Target, an AraC effector-binding domain-containing protein from Actinomycetes: MSSEITAETAPTRLVAGLDFSTTMATLPVDMTDAIHSLVEQIAAADITAAGPLMAVYAEAMHPDRPWKCEVCLPITKPFTGHPTLRSHELVGGLVATITHVGSYDGLKATYNQLFDWFSEHGHTYAGAPREIYLNSPDEVAEDQLLTTIEMPVVLARS
Starting binder, a 63-residue minibinder: MDEEFSPEFFRRFAKIKAIAIKIIAELQRLARRYIKGGITSDEFSEEYRRLRKKLEELLKEFQ

The site on the target is a broad surface built from helices, strands and loops. One end is greasy and aromatic, with M61, F115, Y125, A128, P129 and M151 close to one another at the interface. The middle offers M24, L27, P28, Y57 and W67. Acidic residues are scattered around these patches: D33 and E40 on helices, E131 on a strand, D138 and E139 in a loop, and E142 on a helix.

The binder meets this surface mostly with its long first helix. F5, in the loop just before it, and F9, F10 and F13 cover the greasy end and middle, while K17 pairs with the target's E131 and R32 with its E139. The second helix adds F44, Y48 and R52 near the target's H36 and D33.

All structures and outcomes here are computed: each verdict is a predicted shift in binding, and nothing has been measured in a lab.

### Step 1: R11→K and R32→Q

With these two replacements on the first helix, the design scores level with the working design, which stays as it is. R11 starts with a hydrogen bond to the target's N112, and K11 keeps only a faint brush with K108. R32 starts in a salt bridge with the target's E139, and Q32 merely grazes G51 and L73. Losing both polar links would suggest a penalty, yet none is predicted. New hydrogen bonds from binder Q28 to the backbone of the target's L53 and Y133 may compensate.

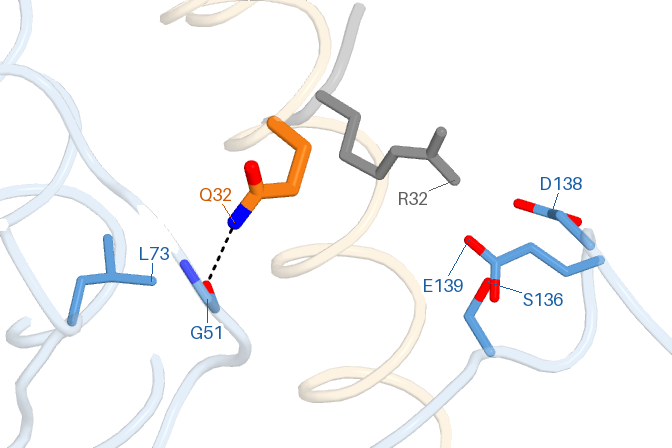
Close-up of R32→Q, with the old side chain gray, the new one orange and the target's G51, L73, S136, D138 and E139 blue. Throughout, dashed lines are the polar contacts of just the one model drawn; the discussion ignores those that don't recur across predictions.

### Step 2: F5→Y, R32→Q and F44→R

This trio scores below the working design, so it is dropped. In the working design, F5 lies against the target's Y125, G127 and A128, R32 pairs with E139, and F44 on the second helix rests on H36, V39 and E40. The model doesn't settle on a reliable placement for the changed binder, so the new contacts can't be read. Nor can the loss be pinned on any one of the three.

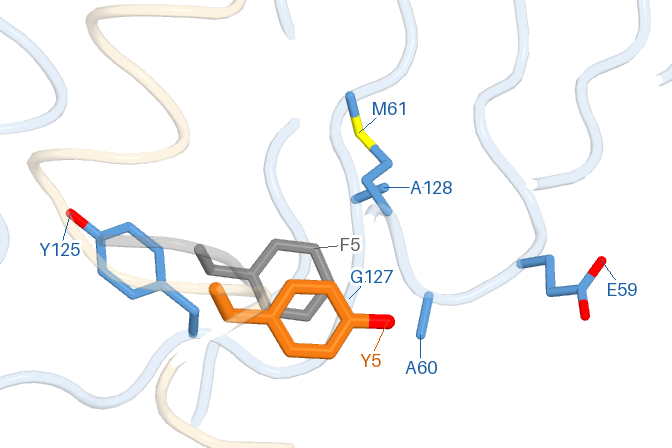
Close-up of F5→Y, with the target's E59, A60, M61, Y125, G127 and A128.

### Step 3: A25→Q and L27→M

Here the design comes out far ahead in the prediction, and both replacements are carried forward. A25 sits on the first helix against the target's Y104 and P137. Q25 keeps both neighbors and also reaches L145, plausibly because its side chain is longer. M27 touches the same three target residues as L27 did: T32, I35 and H36. The contacts therefore show a visible gain only at position 25, but the two were never tested apart, so the credit stays shared.

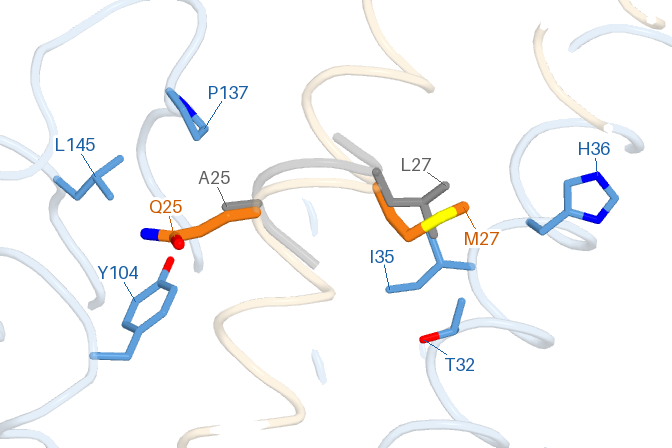
Close-up of A25→Q and L27→M, with the target's T32, I35, H36, Y104, P137 and L145.

### Step 4: F5→Y

Tested alone, this replacement comes out behind in the prediction, and F5 stays. In the working design F5 now nestles among the target's F115, Y125, A128, P129 and M151. Y5 gives up all five and rests on M61 instead. The likely reason is polarity: tyrosine adds a hydroxyl to a ring that was surrounded mainly by nonpolar groups. Binder K17 gains a hydrogen bond to the target's Y133, but that isn't enough to rescue the score.

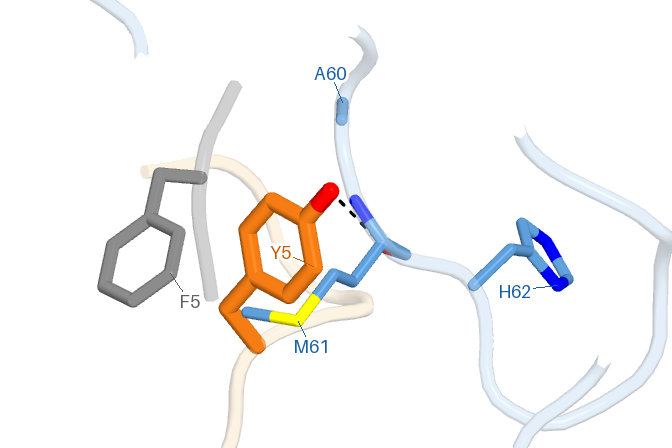
Close-up of F5→Y, the old binder laid onto the new pose, with the target's A60, M61 and H62.

### Step 5: F13→V, S45→N and E56→I

The three together score above the working design and become part of it. F13, on the first helix, touches the target's M24, L27, M61 and W67; the smaller V13 keeps only M61 and W67. N45 on the second helix holds the same hydrogen bond to H36 that S45 had, and position 56 only skims V29 before and after. Binder K17 picks up a hydrogen bond to Y133, while I24 loses its contacts with M31 and I35. On balance the contacts don't explain the gain, and no single replacement can claim it.

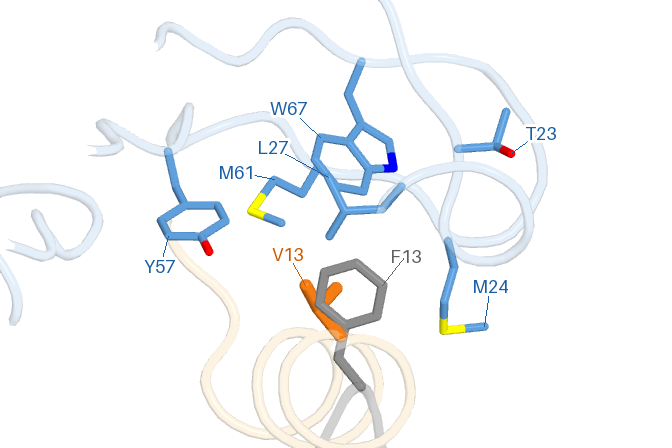
Close-up of F13→V, with the target's T23, M24, L27, Y57, M61 and W67.

### Step 6: R32→N

This single replacement comes out ahead in the prediction and is kept. R32 forms a salt bridge with the target's E139. N32 gives up that charge pairing but makes hydrogen bonds to both D138 and E139, and it sits against S136 and D138. A short, neutral, polar side chain seems to suit this acidic loop, perhaps because it can engage both acids at close range. Nearby, binder Q25 also gains a hydrogen bond to the target's E142.

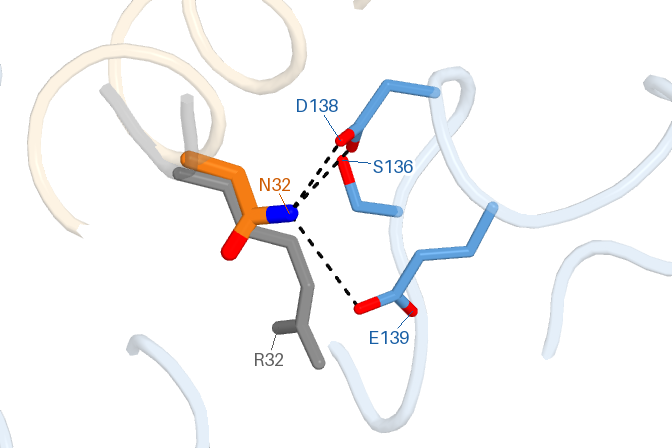
Close-up of R32→N, with the target's S136, D138 and E139.

### Step 7: M1→F, D2→G and F5→Y

The result falls far behind the working design, which stands. M1 and D2 have no lasting contact with the target beforehand. F1 now lands on Y125 and G127, and G2 still touches nothing steadily. Y5 holds G127, A128 and P129 but loses F115, Y125 and M151. One possible reading is that F1 takes over surface that position 5 had been using. F5→Y already lost alone, but how much the other two add to the deficit is unknown.

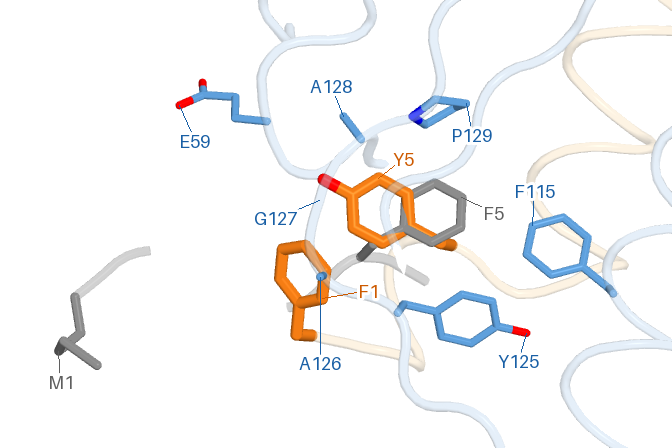
Close-up of F5→Y and M1→F, with the target's E59, F115, Y125, A126, G127, A128 and P129.

### Step 8: F5→Y and R11→Q

This pair also scores far below the working design and is set aside. Y5 stays near the target's Y125, G127 and A128 but loses F115, P129 and M151. In the working design R11 hydrogen-bonds to N112, lies against F115 and forms a salt bridge with D116; Q11 retains only the hydrogen bond. Both positions lose contact, and the neutral glutamine can't replace the charge pairing. The pair doesn't show how the penalty divides.

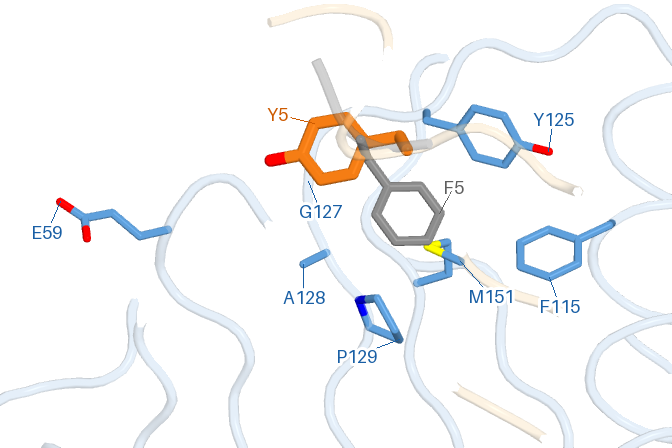
Close-up of F5→Y, with the target's E59, F115, Y125, G127, A128, P129 and M151.

### Step 9: F5→Y, K17→M and L59→A

All three together come out far behind in the prediction, so none is adopted. Y5 does find a hydrogen bond to the backbone of the target's A128, yet it loses F115, Y125 and M151. K17 gives up its hydrogen bond to Y57 and its salt bridge with E131, leaving M17 with only L27. On the second helix, L59 rests on P28, while A59 is too small to reach it. The lost charge pairing at position 17 is a plausible contributor, though it isn't isolated here.

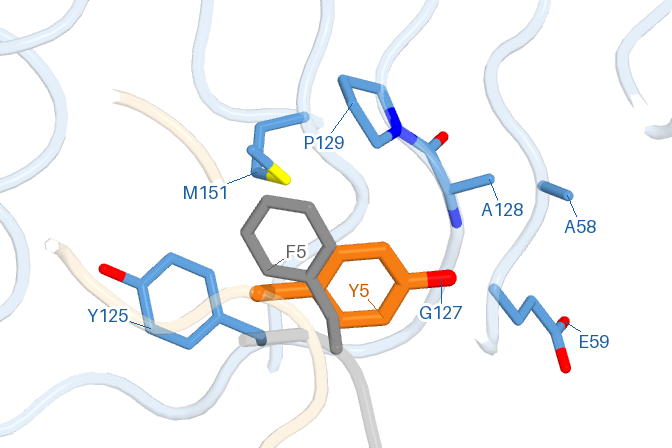
Close-up of F5→Y, with the target's A58, E59, Y125, G127, A128, P129 and M151.

### Step 10: F9→L, I24→V and Y48→A

The trio lands far below the working design, and all three positions revert. F9 sits on the first helix against the target's M24, M61, H62, P63 and W67; L9 loses H62 and W67. V24 swaps P28 for I35 and Y133. The sharpest local loss is at position 48 on the second helix, where tyrosine touches T32, D33 and H36 and hydrogen-bonds to D33, while alanine keeps only H36. Removing two aromatic rings probably costs packing, but the shares can't be separated.

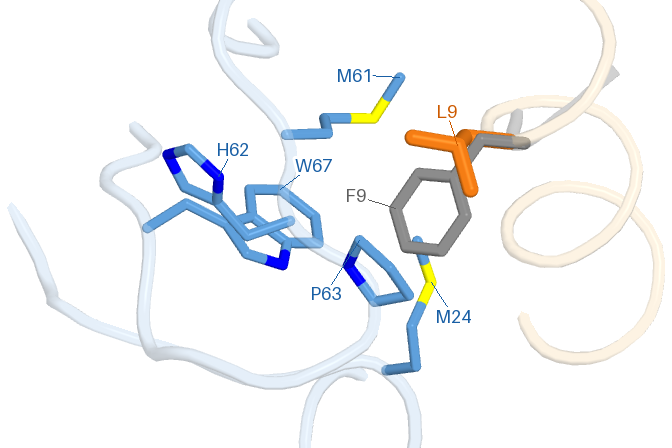
Close-up of F9→L, with the target's M24, M61, H62, P63 and W67.

### Step 11: Y34→W

Alone, this replacement scores far below the working design, so Y34 remains. Position 34 is near the end of the first helix, against the target's V39 and A43, and W34 touches the same two residues. The local contacts therefore don't account for the drop. Elsewhere the binder loses K22's salt bridge with E142 and the contacts of I21 with D105 and I24 with P28. The bulkier tryptophan may disturb how the helix settles, but that is only an inference.

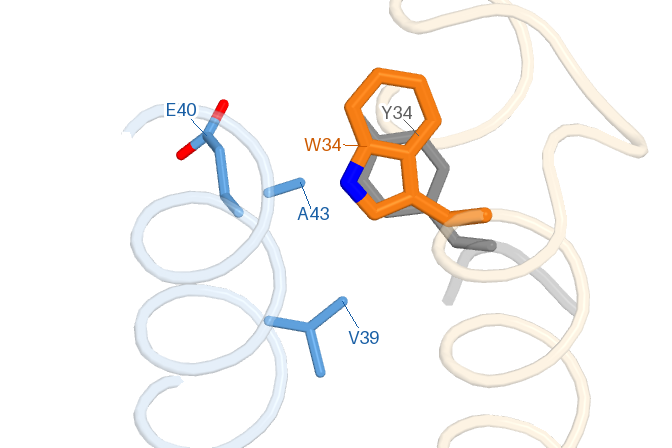
Close-up of Y34→W, with the target's V39, E40 and A43.

### Step 12: F5→Y and N45→D

This pair comes out far behind in the prediction and goes no further. Y5 keeps just Y125 from its former set of five. D45 retains the hydrogen bond to the target's H36, but its negative charge now sits close to the target's E40, where repulsion is expected. Binder F10 also loses Y57, M61 and Y111. F5→Y is a known liability by now; the charge at 45 is a reasonable suspect for part of the rest.

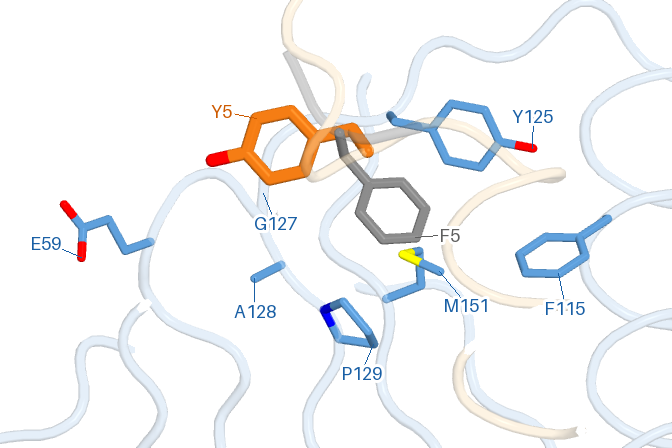
Close-up of F5→Y, with the target's E59, F115, Y125, G127, A128, P129 and M151.

### Step 13: R11→Q and Y34→F

Together these two score about even with the working design, which is left unchanged. Q11 keeps the hydrogen bond to the target's N112 and the contact with F115, losing only the salt bridge with D116. F34 covers V39 and A43 just as Y34 did. No hydrogen bond to the target was recorded for Y34, which fits with its hydroxyl being dispensable. Small opposing effects could still hide in the pair.

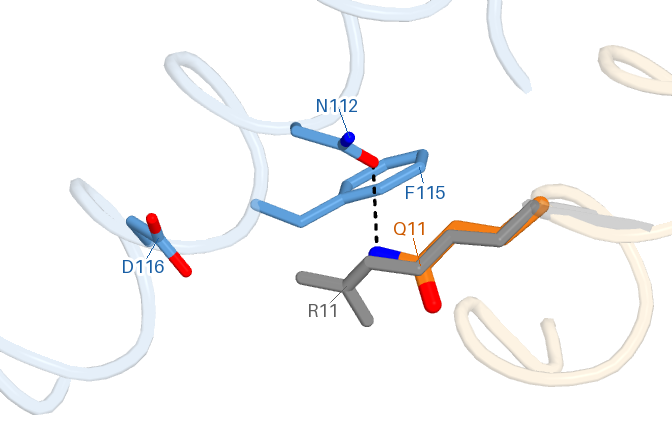
Close-up of R11→Q, with the target's N112, F115 and D116.

### Step 14: V13→L

This one scores below the working design, and V13 stays. V13 touches the target's M61 and W67. L13 reaches M24, L27, Y57 and W67 but lets go of M61, so it touches more residues and still loses. The contacts alone don't explain that. The larger side chain may simply fit less comfortably in this spot.

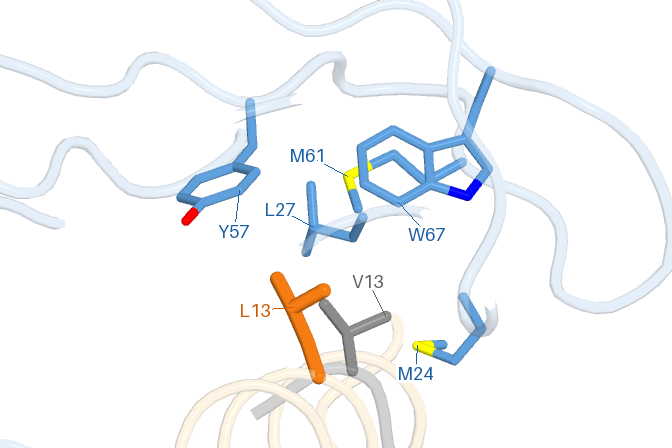
Close-up of V13→L, with the target's M24, L27, Y57, M61 and W67.

### Step 15: F10→L

The replacement drops the design far behind in the prediction, and F10 is retained. F10 is surrounded by the target's Y57, M61, Y111, F115 and P129, and L10 keeps only F115. Binder F5 suffers as well, losing F115, P129 and M151. Leucine is greasy too, so what seems to matter is the broad aromatic ring, which can cover several neighbors at once.

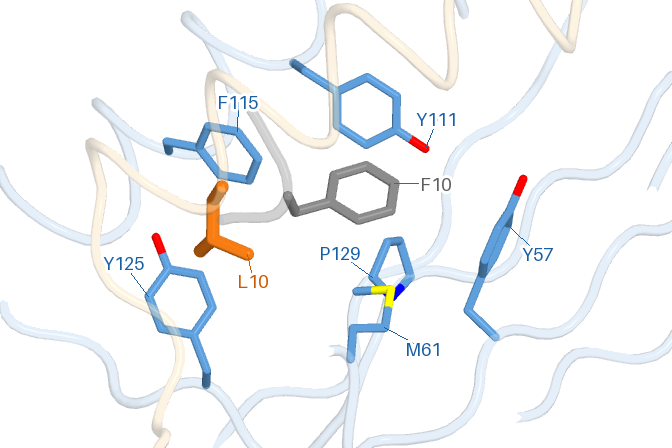
Close-up of F10→L, with the target's Y57, M61, Y111, F115, Y125 and P129.

### Step 16: P7→Y and K22→S

Both replacements together score far below the working design and are dropped. At the start of the first helix, Y7 touches the target's F115 and Y125, exactly as P7 did. K22 loses far more: its salt bridge with E142 and hydrogen bond to S103 vanish, and S22 has no lasting contact. Binder F5 also loses F115, Y125 and M151. The missing positive charge is a likely factor, though P7→Y may share the blame.

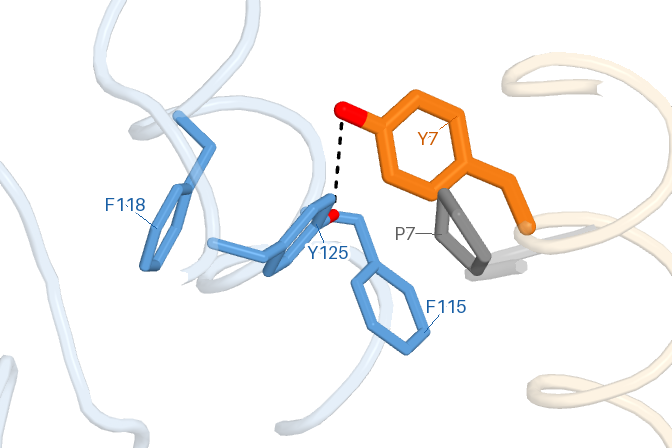
Close-up of P7→Y, with the target's F115, F118 and Y125.

### Step 17: R52→A

On its own, this replacement comes out behind in the prediction, and R52 is kept. R52 projects from the second helix to the target's D33, lying against it and forming a salt bridge. A52 touches nothing steadily. The simplest inference is that losing a pairing of opposite charges costs the design.

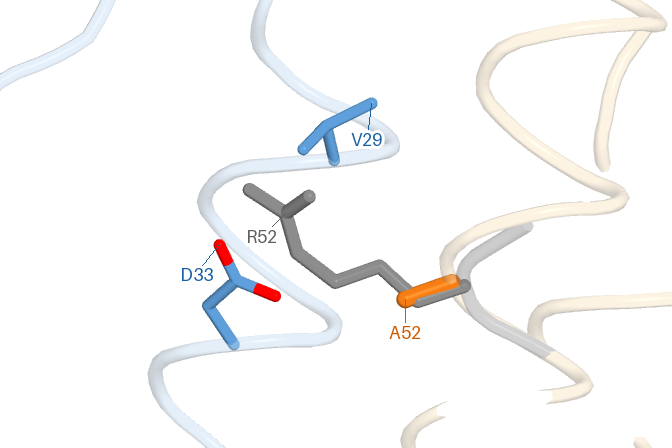
Close-up of R52→A, with the target's V29 and D33.

### Step 18: A14→L, I24→L and Y48→F

The three score above the working design and are carried forward together. A14 had no steady contact with the target; L14 now covers K108 and Y111, a clear addition of nonpolar surface. L24 only brushes P28 and T32, where I24 had a firmer hold on P28. F48 keeps T32, D33 and H36 but gives up the hydrogen bond to D33. The new contact at 14 is the most visible gain, though the trial doesn't isolate it.

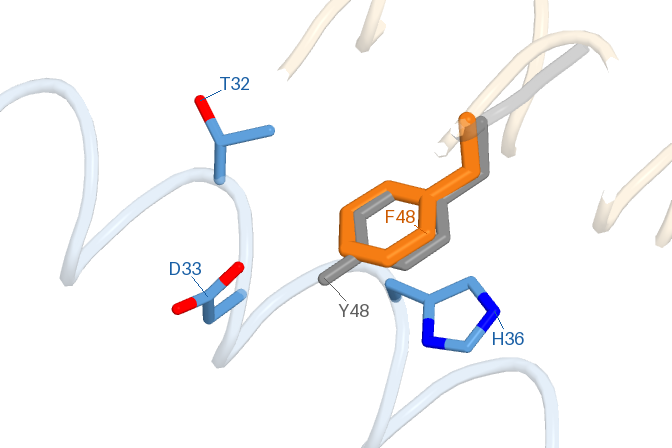
Close-up of Y48→F, with the target's T32, D33 and H36.

### Step 19: I35→F, F48→Y and L55→A

This set scores below the working design, so F48 and its two companions stay. F35 keeps the target's V39 and L73 and adds I42. Y48 restores the hydrogen bond to D33. L55, on the second helix, rests on P28 and V29, whereas A55 only skims V29. The lost nonpolar bulk at 55 is the one clear local deficit, so it may be what outweighs the gains, but the three aren't separated.

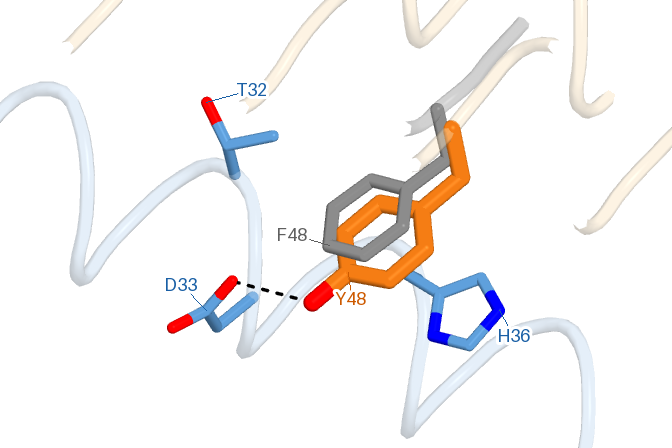
Close-up of F48→Y, with the target's T32, D33 and H36.

### The final design

The best design overall is the one reached at step 18, predicted to be far ahead of the start. It carries F13→V, A14→L, I24→L, A25→Q, L27→M, R32→N, S45→N, Y48→F and E56→I.

Final binder: MDEEFSPEFFRRVLKIKAIAIKILQEMQRLANRYIKGGITSDEFNEEFRRLRKKLIELLKEFQ

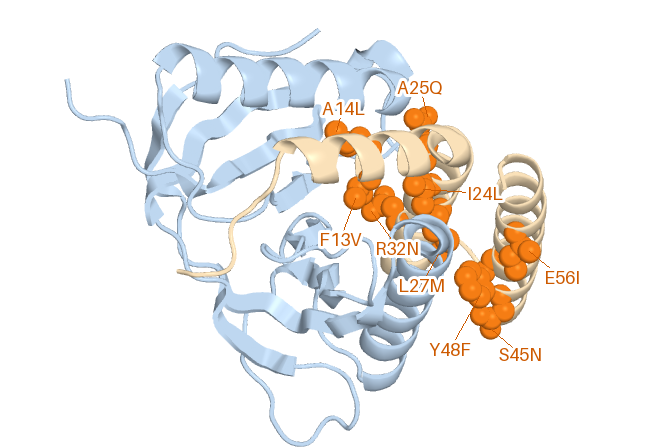
The whole final complex, with the target pale blue, the binder pale orange and the side chains that differ from the start shown as orange spheres.

### What this target wants from a binder

The predictions favor a greasy, aromatic anchor at the front of the first helix. Position 5 wants phenylalanine: tyrosine loses alone and in every combination tried. Position 10 also wants phenylalanine, since leucine alone costs a lot. F9 probably belongs to the same anchor, though it was only changed alongside others. Next to it, position 13 favors valine over leucine, and a leucine at 14 looks useful for covering the target's K108 and Y111.

Charge matters where it meets the target's acids. R52 opposite D33 is supported by a test of its own. K17 opposite E131 and K22 opposite E142 look worth keeping, but their losses came in mixed sets. Position 11 is more forgiving, as lysine or glutamine there can come out level. More charge isn't always better: at 32, facing D138 and E139, neutral asparagine beats arginine. Avoid a negative charge at 45, near the target's E40, with the caution that it was tested only with F5→Y.

Along the rest of the interface, glutamine at 25 and methionine at 27 are favored as a pair. Position 34 tolerates phenylalanine in a mixed test but not tryptophan. At 48 an aromatic ring seems preferable to alanine, and the hydrogen bond to D33 doesn't appear essential. Leucines at 55 and 59 are sensible to keep against P28, though neither was tested alone.

The broader lesson is that counting contacts isn't enough. V13→L touches more of the target and scores lower, while R32→N gives up a salt bridge and scores higher. Fit and local chemistry deserve as much attention as reach.